# Mutating a minibinder against urease subunit gamma

The target was urease subunit gamma from *Yersinia frederiksenii*: MQLTPREVEKLMIYTLSDVAFKRKARGLKLNYPEAVSIITVTAMEGARDGKSVEDVMKEASKVLTKDDVMDGVADLIPNVQVEAIFTDGSRLVTVHDPIK

The starting binder was: DNYDPSDSVSAKELKELFEEILRTFDETFERTGDSEAALDAALQYVAEEAHGVSQRMKNLIMRFLYTLLKFVGGDPDEFMDALRNVIAFLEAHQ

Folding the sequences together gives this model.
Amino acid sequence: MQLTPREVEKLMIYTLSDVAFKRKARGLKLNYPEAVSIITVTAMEGARDGKSVEDVMKEASKVLTKDDVMDGVADLIPNVQVEAIFTDGSRLVTVHDPIK
Amino acid sequence: DNYDPSDSVSAKELKELFEEILRTFDETFERTGDSEAALDAALQYVAEEAHGVSQRMKNLIMRFLYTLLKFVGGDPDEFMDALRNVIAFLEAHQ
Repeated sequence: MQLTPREVEKLMIYTLSDVAFKRKARGLKLNYPEAVSIITVTAMEGARDGKSVEDVMKEASKVLTKDDVMDGVADLIPNVQVEAIFTDGSRLVTVHDPIK
Repeated sequence: DNYDPSDSVSAKELKELFEEILRTFDETFERTGDSEAALDAALQYVAEEAHGVSQRMKNLIMRFLYTLLKFVGGDPDEFMDALRNVIAFLEAHQ
């Protein structure tokens, strides 16, 4: 199988999110890049699942709460921008204020 | 961005590259006890020894390795476990 740079970049994002999910499952508070990786992958997976942009944005803003992250991390993430592949094409999704 | 087929790499070649990266990191960490030195050795391996991989792909891989070590807080075992997961994924998709 041949892999393009974009496909390799997505593999890398999923790899980082797997690390972050394992830490969350252990009850550890997440740092800034761990939180961003989980929000990003949740949006990417929602789009691949055939959900609407609105549903993807809504779900990605619910995957983490302030209790899941280290103090101050929520304030460092006013939004997360994700290029996600929907059934009708690639779109840029902005998840506003994703940690409540 | 534009797709360039010359920037692509096979899953087998990429797996073999990550195996060499893992080996280089592991051996350097065993010798030095220093995960930053181990990262530097792995980055240098990619820059100088990954002959079948385009410069764009090398840059992407080196950026990933740097980011990953920061992501795991410098922990060499978590870094190497993440690389093993990449290798396993590529093995399954050869």

All structures and binding effects here are computed predictions, and only experiments could confirm them.

## Asp7 to Tyr, Ser10 to Trp and Glu78 to Ser

These three binder mutations reduced predicted binding, so the starting design remained the parent sequence. In the binder's opening loop, Tyr7 lay against target Pro5 as Asp7 had, and Trp10 made fuller contact with target Met1 and Gln2. On helix 4, however, Ser78 gave up salt bridges to target Arg23 and Arg26, while binder Phe64 and Leu68 lost target Leu16. Losing the charge pairs plausibly hurt, though that change was not tested alone.

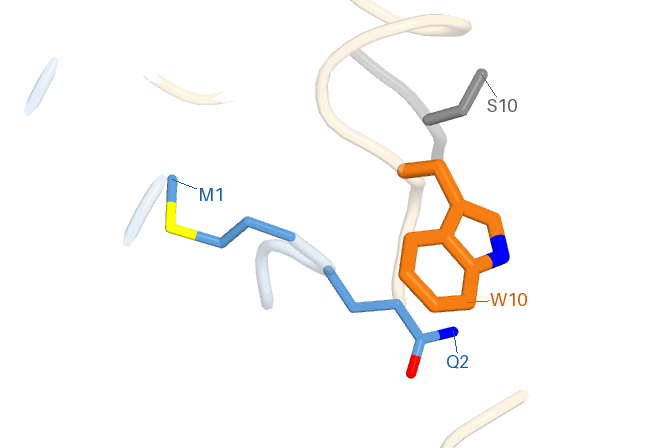
Ser10 to Trp beside target Met1 and Gln2, with the old side chain gray, the new one orange and target residues blue. Dashes in these pictures mark polar contacts in a single prediction; only those that persist from model to model count as bonds in the text.

## Val9 to Ile, Phe64 to Tyr and Phe71 to Lys

This variant came out far behind in the prediction and was dropped. In the parent sequence, the two helix 3 phenylalanines covered a largely nonpolar target surface including Met12, Leu16, Val19 and Pro33. Burying a hydroxyl and a charge there may have been costly, but the binder could not be placed reliably enough to tell.

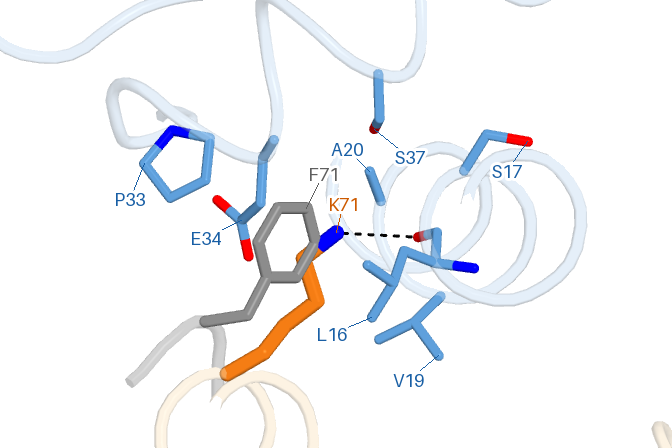
Phe71 to Lys, with target Leu16, Val19, Pro33 and Glu34.

## Ser8 to Asn

Changing Ser8 to Asn left predicted binding essentially unchanged, and the mutation was not kept. The longer loop side chain settled against target Leu3 and Thr4, which serine had only grazed. Binder Tyr3 also reached target Pro5, while binder His93 lost target Met1.

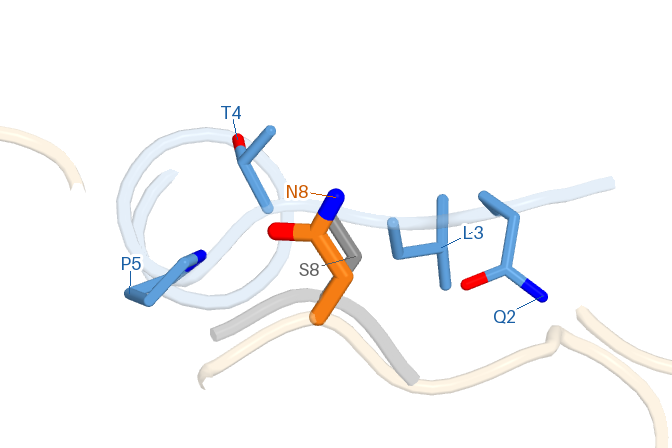
Ser8 to Asn beside target Gln2, Leu3, Thr4 and Pro5.

## Ser8 to Asp, Phe89 to Trp and His93 to Asn

Together, these mutations were expected to help slightly, and the variant became the parent sequence. Asp8 rested on target Leu3 and Thr4, much as asparagine had. On helix 4, Trp89 kept the contact with target Leu11 using a larger ring, while Asn93 drew away from target Met1. The small gain could not be assigned to any one mutation.

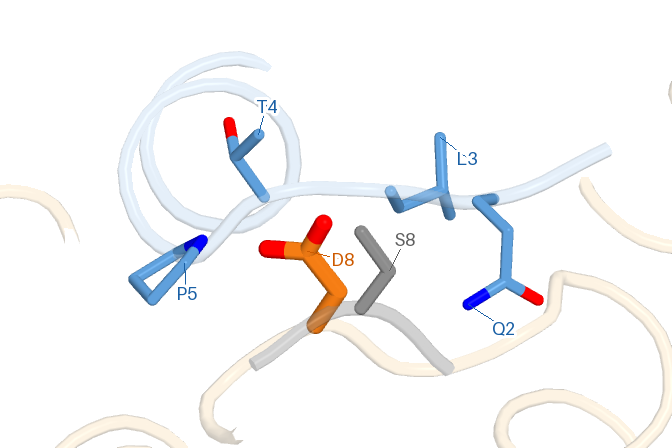
Ser8 to Asp beside target Gln2, Leu3, Thr4 and Pro5.

## Leu60 to His, Phe64 to Val and Phe71 to Trp

These helix 3 mutations were predicted to destabilize the complex severely and were discarded. Binder Leu60 had contacted target Pro5, Glu9 and Met12, and Phe64 and Phe71 had continued that nonpolar stripe. No trustworthy arrangement emerged for the variant. Making one position polar, one smaller and one bulkier may have spoiled the fit.

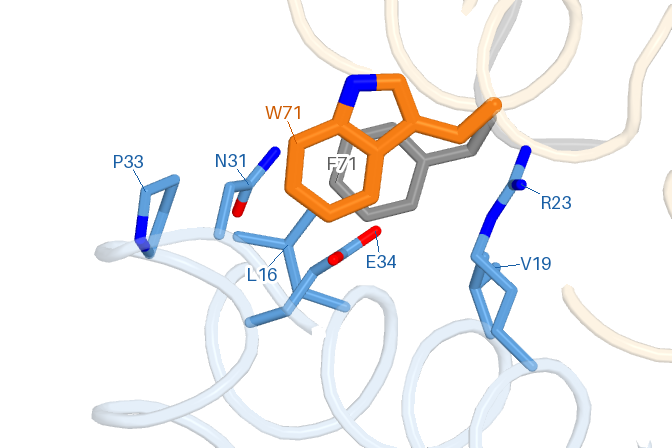
Phe71 to Trp, with the old binder laid onto the new pose, near target Leu16, Val19, Pro33 and Glu34.

## Arg56 to Tyr, Ala82 to Ser and Asn93 to Leu

The prediction put this variant about level with the parent sequence, which stayed in place. Tyr56 took over arginine's contact with target Pro5, Ser82 remained peripheral, and Leu93 nestled against target Met1 and Leu3. Elsewhere, binder Leu60 and Ile61 lost target Met12, and binder Glu78 traded target Arg26 for Lys22. The gains and losses may have cancelled.

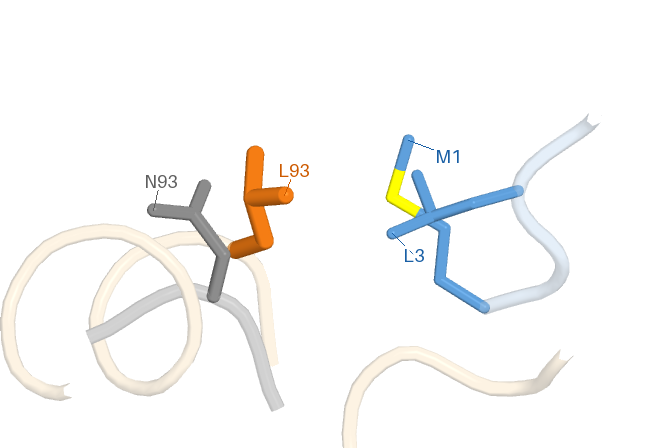
Asn93 to Leu beside target Met1 and Leu3.

## Asp7 to Met, Leu60 to Met and Gln94 to Trp

This combination was expected to hurt and was set aside. Met7 still touched target Pro5, and the terminal Trp94 hardly reached target Met1, so neither found a new partner. Met60 gained target Val8 but lost Met12. Binder Glu78 also lost its salt bridge to target Arg26, and binder Asp1 approached the like-charged target Glu83, so poorer electrostatics may have contributed.

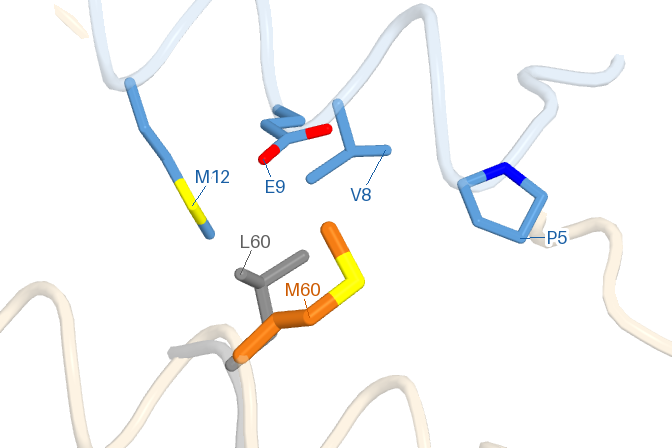
Leu60 to Met among target Pro5, Val8, Glu9 and Met12.

## Phe71 to Gln and Asn93 to Tyr

Predicted binding was reduced with this pair, and the parent sequence stood. Gln71 lost phenylalanine's contact with target Pro33 but formed hydrogen bonds to target Glu34, Arg23 and the Leu16 backbone. Tyr93 lay against target Met1 and Leu3. Meanwhile, binder Leu68 lost target Leu16, and binder Glu78 lost target Arg26. Interface hydrogen bonds replace bonds to water, so they may have repaid too little to cover those losses.

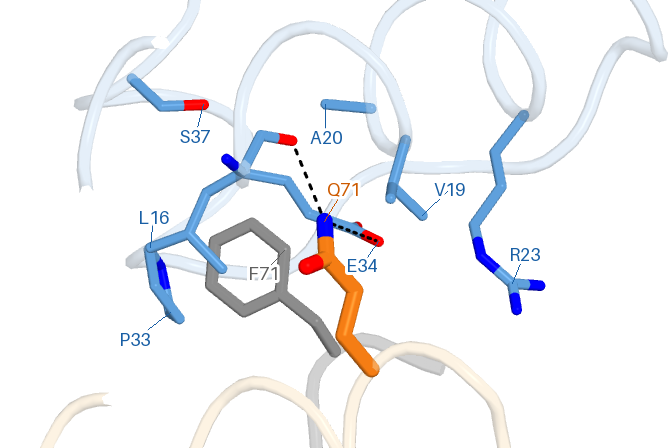
Phe71 to Gln among target Leu16, Val19, Arg23, Pro33 and Glu34.

## Val9 to Ile and Val72 to Thr

This variant came out ahead in the prediction and became the parent sequence. Ile9 preserved the loop's backbone hydrogen bond to target Leu3. Thr72, on helix 3, only brushed target Val19, as valine had, and now also Arg23. Such similar contacts did not explain the gain.

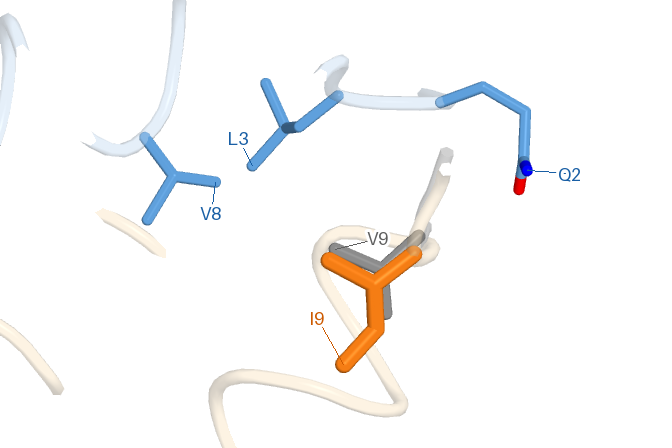
Val9 to Ile beside target Gln2, Leu3 and Val8.

## Ile9 to Met and Met57 to Tyr

These two mutations sharply reduced predicted binding, and neither was kept. Met9 held the backbone bond to target Leu3. Tyr57, on helix 3, stayed against target Pro5 and Val8 and added hydrogen bonds to the backbone of target Leu3 and Thr4. Yet binder Asp7, Leu14 and Phe71 lost target Pro5, Val8 and Val19, respectively. The rigid ring may have displaced its neighbors, although Met9 could share the blame.

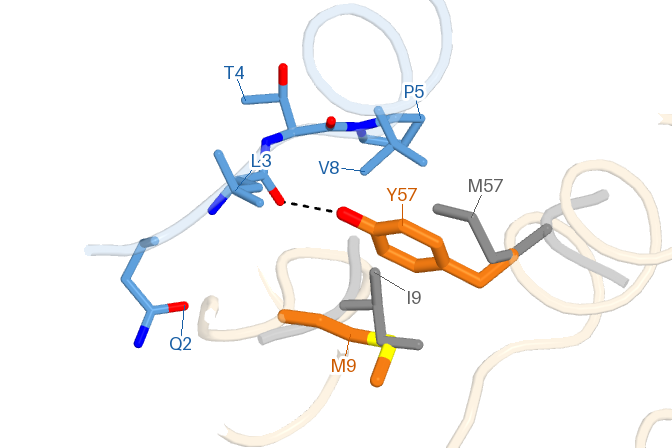
Met57 to Tyr and Ile9 to Met, with target Leu3, Thr4, Pro5 and Val8.

## Ser10 to Thr and Met57 to Leu

Here the variant fell slightly behind in the prediction and was not retained. Thr10 remained marginal near target Met1 and Gln2, and Leu57 kept methionine's partners, target Pro5 and Val8. Binder Glu78 gained a salt bridge to target Arg23, but binder Leu60 lost target Pro5 and binder Phe71 lost target Val19. Branched leucine may have fitted a little less well than flexible methionine.

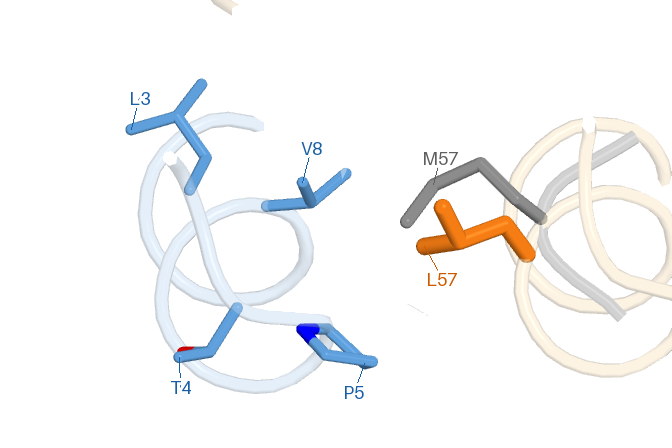
Met57 to Leu beside target Leu3, Thr4, Pro5 and Val8.

## Phe71 to Ser

On its own, Phe71 to Ser was predicted to stabilize the complex, and it entered the parent sequence. Serine gave up the ring's contacts with target Leu16, Val19 and Pro33, but formed hydrogen bonds to target Glu34 and, through the backbone, Arg23. Binder Thr67 picked up target Pro33, while binder Phe64 and Leu68 lost target Leu16.

Glutamine had made similar bonds in a variant that fell behind, so the bonds alone were an incomplete explanation. Perhaps serine made them while burying less polar surface, though the glutamine variant also differed elsewhere.

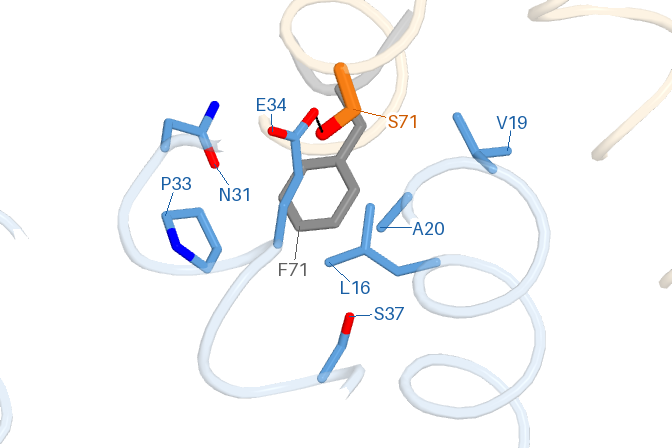
Phe71 to Ser among target Leu16, Val19, Pro33 and Glu34.

## Trp89 to Leu

Changing Trp89 to Leu was expected to hurt, so tryptophan stayed. Its broad ring had spanned target Met1 and Leu11, whereas leucine scarcely reached Leu11. Binder Leu60 also lost target Val8 and Met12. This single mutation suggested that position 89 needed reach as well as nonpolar character.

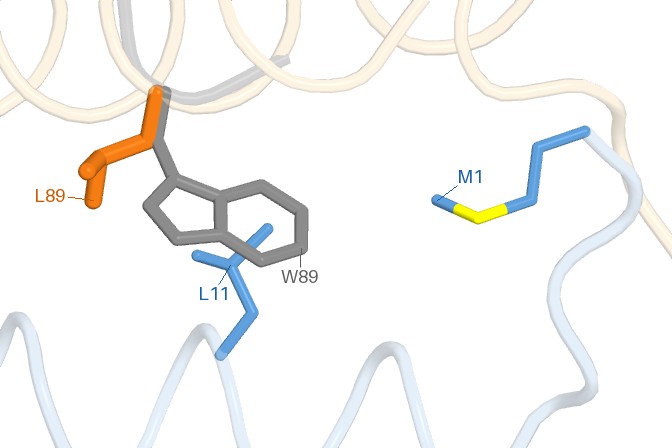
Trp89 to Leu beside target Met1 and Leu11.

## Ile9 to Val, Ser71 to Met and Gly73 to Glu

Predicted binding improved with these mutations, and all three were carried forward. Val9 kept the backbone bond to target Leu3. Met71 exchanged serine's hydrogen bonds for contacts with target Leu16, Val19, Ala20 and Pro33, still touched Glu34, and made a backbone hydrogen bond to target Asn31. Binder Phe64 and Leu68 regained target Leu16. In the following loop, Glu73 formed a salt bridge with target Arg23, which glycine had only skimmed. Both the packing and the charge pair could have helped, but neither was isolated.

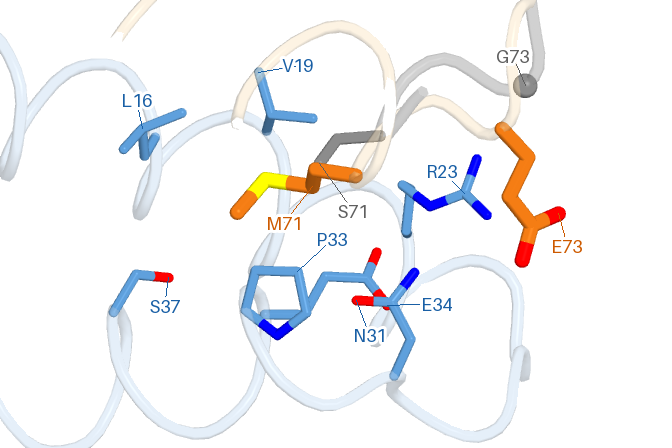
Ser71 to Met and Gly73 to Glu, with target Leu16, Val19, Arg23, Asn31 and Glu34.

## The final design and what the target favors

That last variant was the best overall, far ahead of the start in predicted binding and with a confidently modelled interface. It carried Ser8 to Asp, Phe71 to Met, Val72 to Thr, Gly73 to Glu, Phe89 to Trp and His93 to Asn.

Its sequence was: DNYDPSDDVSAKELKELFEEILRTFDETFERTGDSEAALDAALQYVAEEAHGVSQRMKNLIMRFLYTLLKMTEGDPDEFMDALRNVIAWLEANQ

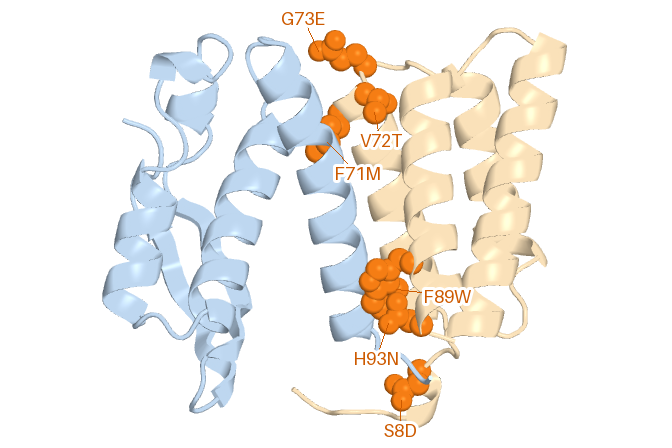
The final complex, with the target pale blue, the binder pale orange and side chains that differ from the start as orange spheres.

The predictions favored a binder that held the target's first three residues through backbone hydrogen bonds from positions 9 to 11, with valine or isoleucine at 9. Along the target helix from Pro5 to Leu16, they favored nonpolar side chains: binder Met57, Leu60, Phe64 and Leu68, plus a large aromatic at 89 against target Leu11. Binder position 71 accepted either a small hydrogen-bonding serine or a flexible methionine. At the edge, the best design paired glutamates at 73 and 78 with target Arg23, and the latter also with Arg26.

The predictions disfavored shrinking binder Trp89 to leucine. With less certainty, because the mutations came in groups, they also argued against removing the charge at 78, placing tyrosine at 57, or changing several of positions 60, 64 and 71 at once. Extra hydrogen bonds alone were no reliable sign of better predicted binding.